The target is a poly(A) polymerase from a Clostridiaceae bacterium, or possibly one domain of it. Its site is a largely hydrophobic helical surface bordered by strands and loops, and the binder is a nanobody, numbered sequentially along its chain. All structures and binding effects described here are computed, and none is measured.

Target sequence: MKKIKIKKVNIDAFIAALDNCKGNVWLTTDEGDKYNLRSKLSQLVGLSSILKGADIVDAELLIENEEDAPILLTHLMYG

Starting nanobody: DVQLVESGGGLVQPGGSLRLSCAASGDSLSSYLVGWYRQAPGKQRELVATILDPSRTAYADSVKGRFTISRDNAKNTVYLQMNSLRPEDTAVYYCNARPYGSPYLGNAYWGQGTLVTVSS

The predicted pose of the binder on its target:
Amino acid sequence: MKKIKIKKVNIDAFIAALDNCKGNVWLTTDEGDKYNLRSKLSQLVGLSSILKGADIVDAELLIENEEDAPILLTHLMYG
Amino acid sequence: DVQLVESGGGLVQPGGSLRLSCAASGDSLSSYLVGWYRQAPGKQRELVATILDPSRTAYADSVKGRFTISRDNAKNTVYLQMNSLRPEDTAVYYCNARPYGSPYLGNAYWGQGTLVTVSS
């Protein structure tokens, strides 16, 4: 499992890359929320602010299959 | 702040249909992620459908293909069309509105719920 702290994301490309992942990818917040981004329902809830143009604040990705990390990192912008 | 009132629940036979409404006042739902949750007796509340805008909706696997969420901004109302109802859909259904510009789970607003009973 790989943990990545994020501040910005290329949202359309990131969502497309999630479809190519083999394992679960979780979005976690410092408020304790956890969203499985491989579920379309959780994806829409967890990413709703970004989809409406806001930045994610104090969020991290937990990548269960580390082979998925390179797929996702090409679309992430670190702080 | 937004206030939410659900309606449209009732008793229906398996295979039947119901349309739930979530009418909002105090603010425009266009600034919110709106979802329908349900809670069956003895179970945790679960999200079944959500709408960000007309092109961005999502559903739980258990209701996909049977339920349709929609929003009418002119009426400030979100709907849940429930078709092909099953006994396991029996629950209190709650409308939820979460503002985009605040911490994304901390400021959710909830309605009081509407009961749906699916029984022969």

At the outset, the nanobody covers the target's Leu41, Leu44, Val45 and Ser48, with its CDR3 loop reaching Asp33 and Tyr35. Each mutant is built on, and compared with, the best version so far, called the working design.

The first mutant, T50F with D53R in CDR2, is predicted to weaken binding greatly. Thr50 rests on the target's Leu41 and Leu44, while Asp53 forms a salt bridge with the target's Lys52. Arginine could turn that attraction into repulsion, but no reliable pose emerges to test this.

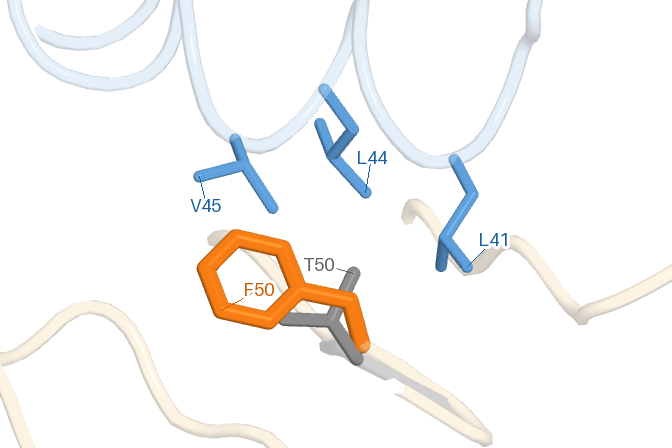
T50F laid onto the earlier pose near target Leu41, Leu44 and Val45, with the old side chain gray, the new orange and target residues blue. Each close-up shows one of several predicted models, with close polar atoms joined by dashes; some don't hold up in repeat predictions, and the text doesn't count them.

Pairing T50F with Y100H in CDR3 also ranks far worse. The binder's Tyr100 lies against target Lys52 and hydrogen-bonds through its backbone to target Ser49. The mutant's placement is uncertain, so neither swap can be singled out.

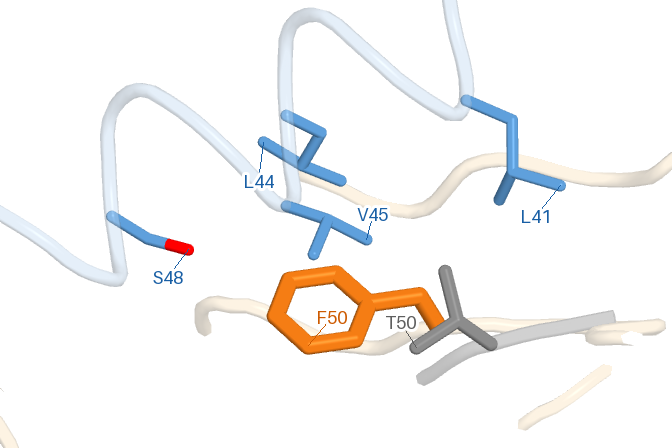
T50F beside target Leu41, Leu44, Val45 and Ser48.

With L52I, Y100H and Y104V, the nanobody is much more likely to bind, by the model. The pose shifts. Ile52 keeps only Leu44 of its predecessor's target contacts, while His100 hydrogen-bonds to target Ser48 and rests on Leu51. Val104 nestles against the target's Tyr35 and Val45, where tyrosine only grazed Asp33. The binder's Arg56 leaves target Leu51 for a salt bridge with Asp12, and its Gly101 gains a backbone hydrogen bond to Ser48. The benefit may lie in this overall reseating, and the mutant becomes the working design.

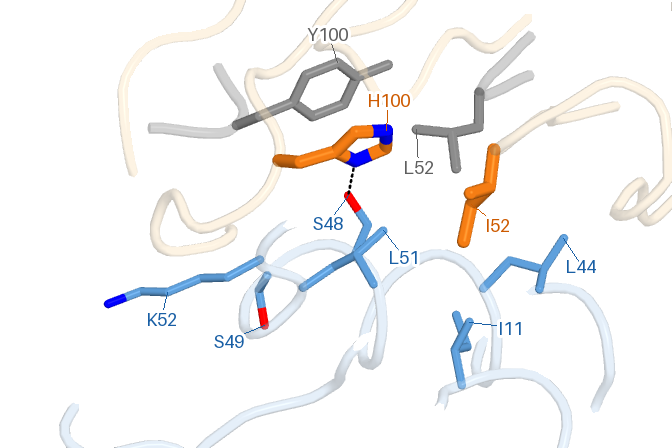
L52I and Y100H among target Leu44, Ser48, Leu51 and Lys52.

L33K in CDR1 and P103V in CDR3 are together predicted to be severely damaging. Leu33 covers the target's Val45 and Ser48, and Pro103 lies against target Glu31. No dependable pose results, though a charge beside nonpolar surface and a loosened loop are both plausible costs.

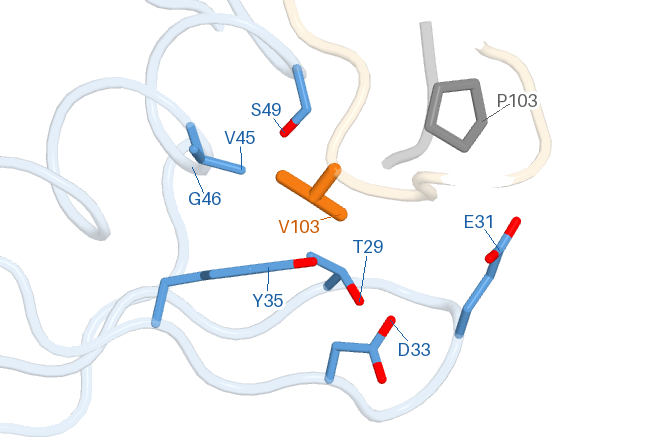
P103V laid onto the earlier pose near target Glu31, Asp33 and Tyr35.

A mutant carrying L33N and H100R ranks far worse. It puts an amide against the target's Val45 and a long, charged chain where histidine meets target Ser48 and Leu51. The model cannot place it with confidence, leaving the cause open.

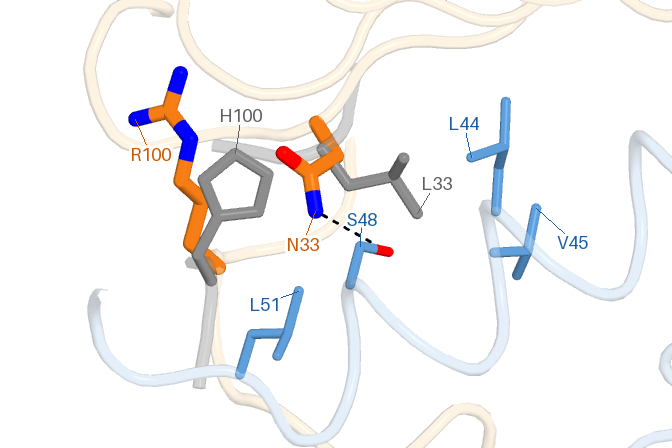
L33N and H100R near target Val45, Ser48 and Leu51.

The combination R56Y, Y59F and P103Y is predicted to be very harmful. Tyrosine cannot reproduce Arg56's salt bridge to target Asp12, Tyr59 has only a glancing contact with target Leu41 to lose, and position 103 gains bulk near target Glu31. Without a trustworthy pose, their shares are unknown.

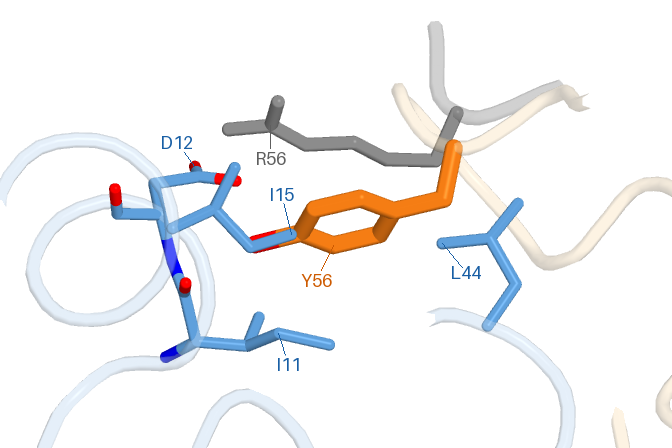
R56Y laid onto the earlier pose near target Ile11, Asp12 and Ile15.

G101F with S102T makes the nanobody far less likely to bind, by the model. Gly101 hydrogen-bonds backbone to backbone with the target's Ser48 and Leu51, whereas Ser102 only brushes target Ser49. No convincing pose is found, perhaps because so close an approach depends on glycine's smallness or flexibility.

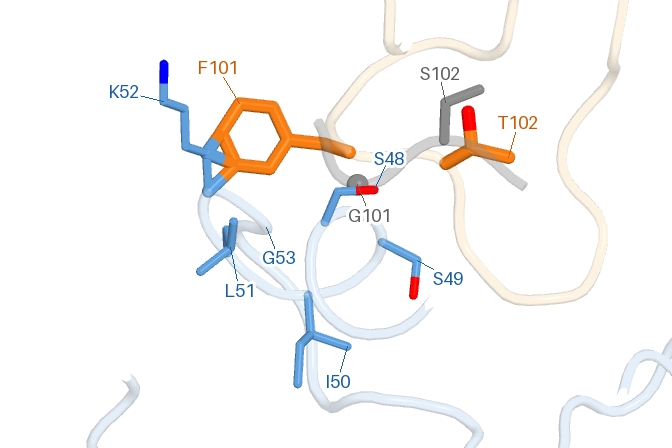
G101F and S102T beside the target stretch from Ser48 to Gly53.

Y59P in CDR2 and A108G in CDR3 are jointly predicted to be helpful. Position 59 skims the target's Leu41 before and after, and position 108 makes no lasting contact. The binder's Thr50 gains packing on Leu41, while its Ala58 loses target Leu44. These small changes do not explain the gain, but both swaps enter the working design.

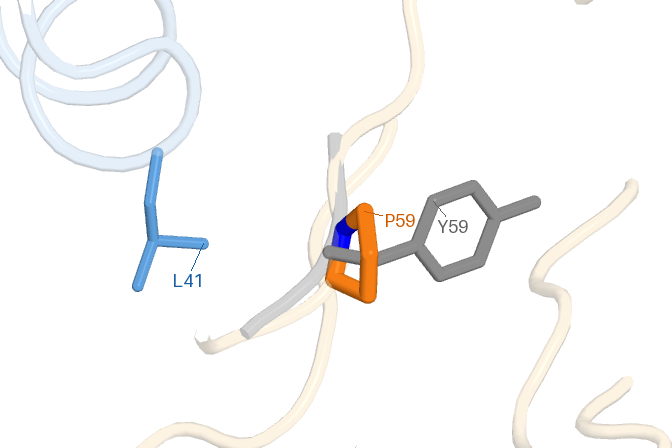
Y59P next to target Leu41.

The mutant with L33S and T50F is predicted to strengthen binding. Ser33 gives up leucine's contact with target Val45 and only skims Ser48, while Phe50 trades the target's Leu41 for Val45 and Ser48, keeping Leu44. The binder's His100 loses its hydrogen bond to Ser48. The ring apparently takes over surface that Leu33 vacates, which, along with the shifted pose, may explain why T50F fares differently here. Both swaps are kept.

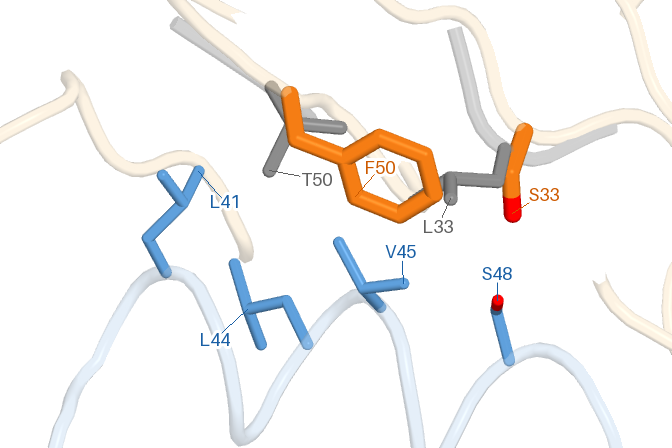
T50F and L33S against target Leu41, Leu44, Val45 and Ser48.

Introducing S33E and R56F ranks far worse. Glutamate brings a charge near target Ser48, and phenylalanine replaces an arginine that lies along the target's Ile11 and Leu44 and pairs with Asp12. The pose is too uncertain to assign blame.

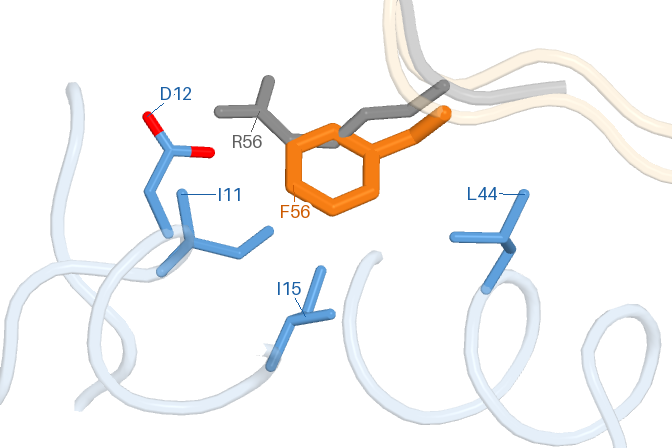
R56F laid onto the earlier pose near target Ile11, Asp12 and Leu44.

In CDR3, R98N, G101A and P103V are predicted to weaken binding sharply. Asn98 loses arginine's hydrogen bond to target Ser48. Ala101 preserves the backbone bonds and adds contact with target Lys52, and Val103 stays peripheral. The binder's Val104, however, comes off the target's Tyr35 and Val45, suggesting that the loop sits less well.

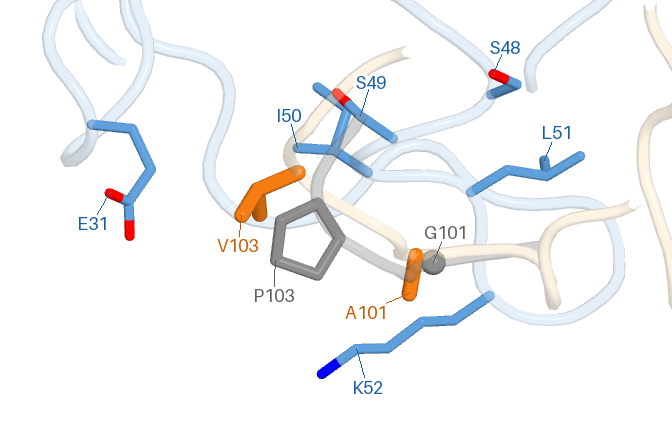
G101A and P103V near target Glu31, Ser48, Leu51 and Lys52.

G101S and S102N are predicted to be highly damaging. Ser101 loses the backbone bonds to the target's Ser48 and Leu51, Asn102 only grazes Ser49, and the binder's Val104 again loses its packing. The tip of CDR3 appears to lift away.

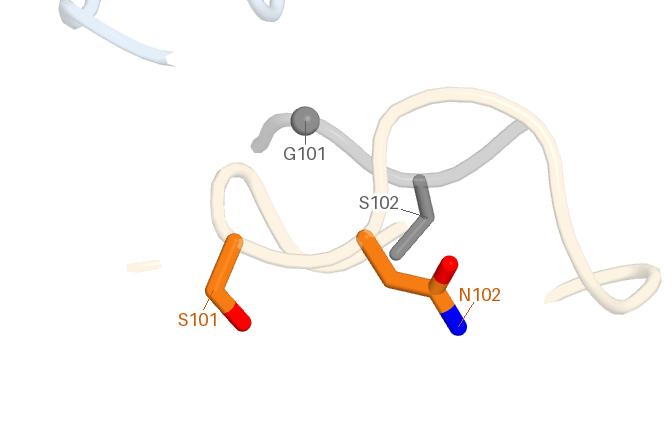
G101S and S102N, with the old binder laid onto the new pose and no target residue near enough to draw.

With F50W and H100F, the mutant ranks worse. Trp50 holds the target's Leu44 and Val45 but loses Ser48, while Phe100 rests on target Leu51 as histidine does. The hydrogen bond from the binder's Arg98 to Ser48 disappears, so the larger rings may disturb the fit around that serine.

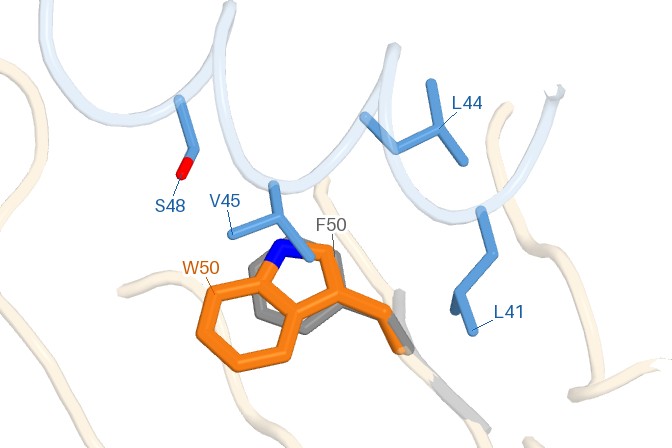
F50W over target Leu41, Leu44, Val45 and Ser48.

The swaps S33Q, F50I and H100F leave the nanobody much less likely to bind, by the model. Gln33 hydrogen-bonds to target Ser48, and Phe100 gains packing there. Ile50 exchanges Ser48 for target Leu41, and the binder's Arg56 loses target Ile11. The contacts offer no clear explanation, and they show that a new hydrogen bond need not mean a better design.

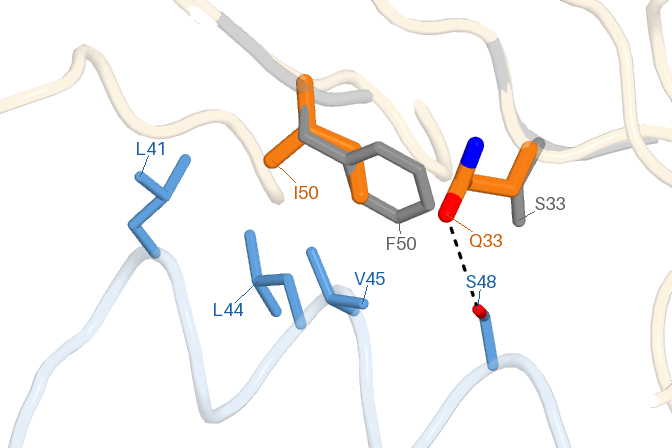
F50I and S33Q beside target Leu41, Leu44, Val45 and Ser48.

I52E with R98G is predicted to be very harmful. Glutamate puts a charge where isoleucine covers the target's Leu44 and Ser48, and glycine removes the side chain that hydrogen-bonds to Ser48. Either could be costly, and no credible pose remains.

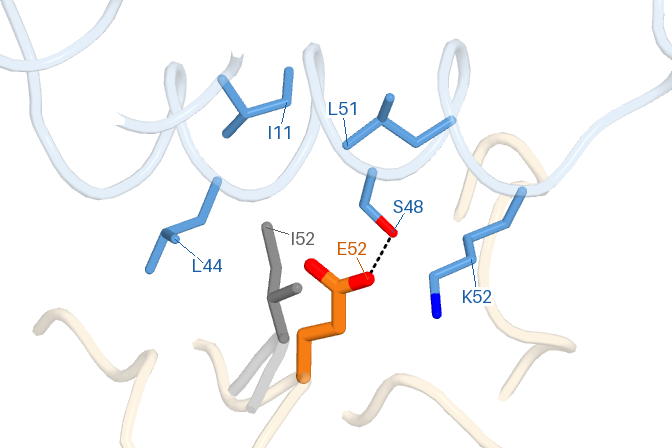
I52E near target Ile11, Leu44, Ser48 and Leu51.

Combining S33A and G101S ranks far worse. Ala33 makes no steady contact, and Ser101 trades its backbone bonds for a faint touch on target Lys52. As the pose shifts, the binder's Arg98 loses target Ser48 and its His100 loses Leu51. Both mutants bearing Ser101 lose the same backbone bonds, which implicates that swap without isolating it.

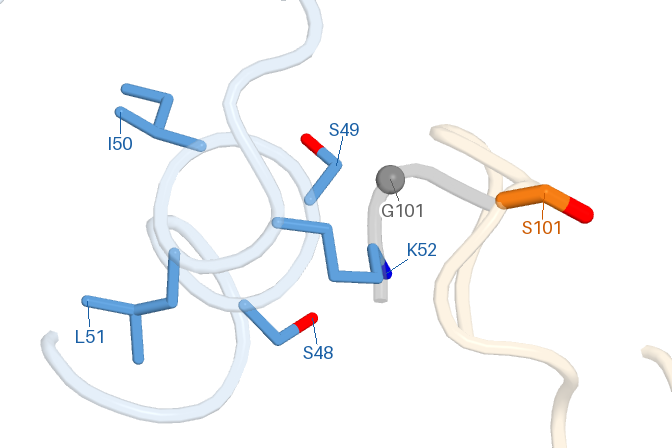
G101S beside the target stretch from Ser48 to Lys52.

A58G and P103Y are predicted to weaken binding substantially. Ala58 in CDR2 presses against the target's Lys40 and Leu41, which glycine only grazes, and Tyr103 finds no firm partner. The binder's Arg56, Arg98 and Val104 also lose contacts, suggesting a general loosening.

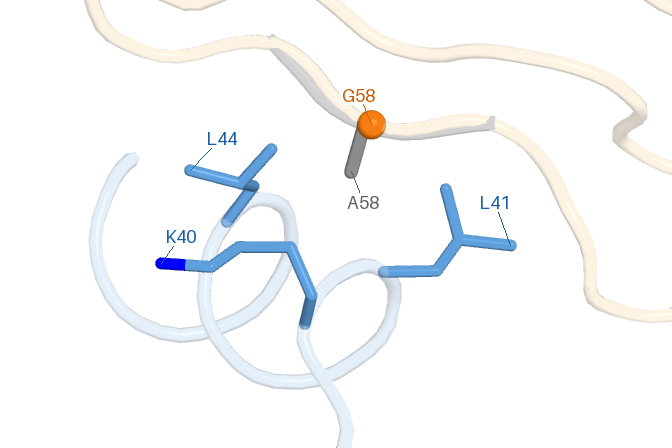
A58G near target Lys40, Leu41 and Leu44.

R56L with P103A is predicted to be tolerated, ranking about level. Leu56 gives up the salt bridge to target Asp12 but keeps Ile11 and Leu44 and adds Ile15, while Ala103 remains marginal near target Glu31. Nonpolar packing seems able to stand in for the charge pair. The working design stays unchanged.

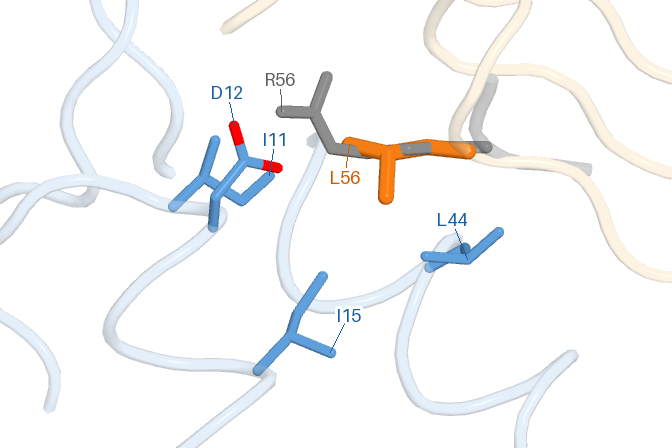
R56L among target Ile11, Asp12, Ile15 and Leu44.

The best design overall carries L33S, T50F, L52I, Y59P, Y100H, Y104V and A108G. It ranks far better than the start, and its interface is predicted with confidence.

Final nanobody: DVQLVESGGGLVQPGGSLRLSCAASGDSLSSYSVGWYRQAPGKQRELVAFIIDPSRTAPADSVKGRFTISRDNAKNTVYLQMNSLRPEDTAVYYCNARPHGSPVLGNGYWGQGTLVTVSS

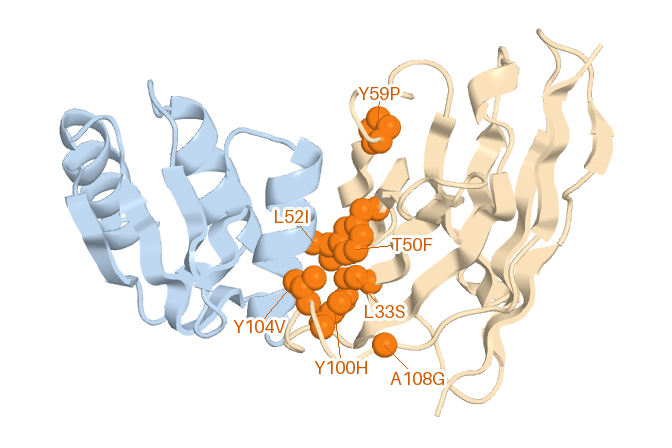
The final complex, with the target pale blue, the binder pale orange and side chains that differ from the start as orange spheres.

The predictions favor a binder that covers the target's Leu41, Leu44 and Val45 with fitted nonpolar side chains: framework Leu47, Ala58, Ile52, and Phe50 with a small serine beside it at 33. Binder position 56 suits arginine or leucine, either of which packs on target Ile11 and Leu44. In CDR3, the favored set is Arg98 to hydrogen-bond with target Ser48, His100 against Leu51, Gly101 for backbone bonds to both, and a compact Val104 against Tyr35 and Val45.

Because swaps come in groups, the warnings attach to combinations. The predictions disfavor those that place charges at binder positions 33 or 52, aromatic rings at 56 or any side chain at 101, as well as those that replace Arg98, Ala58 or Phe50.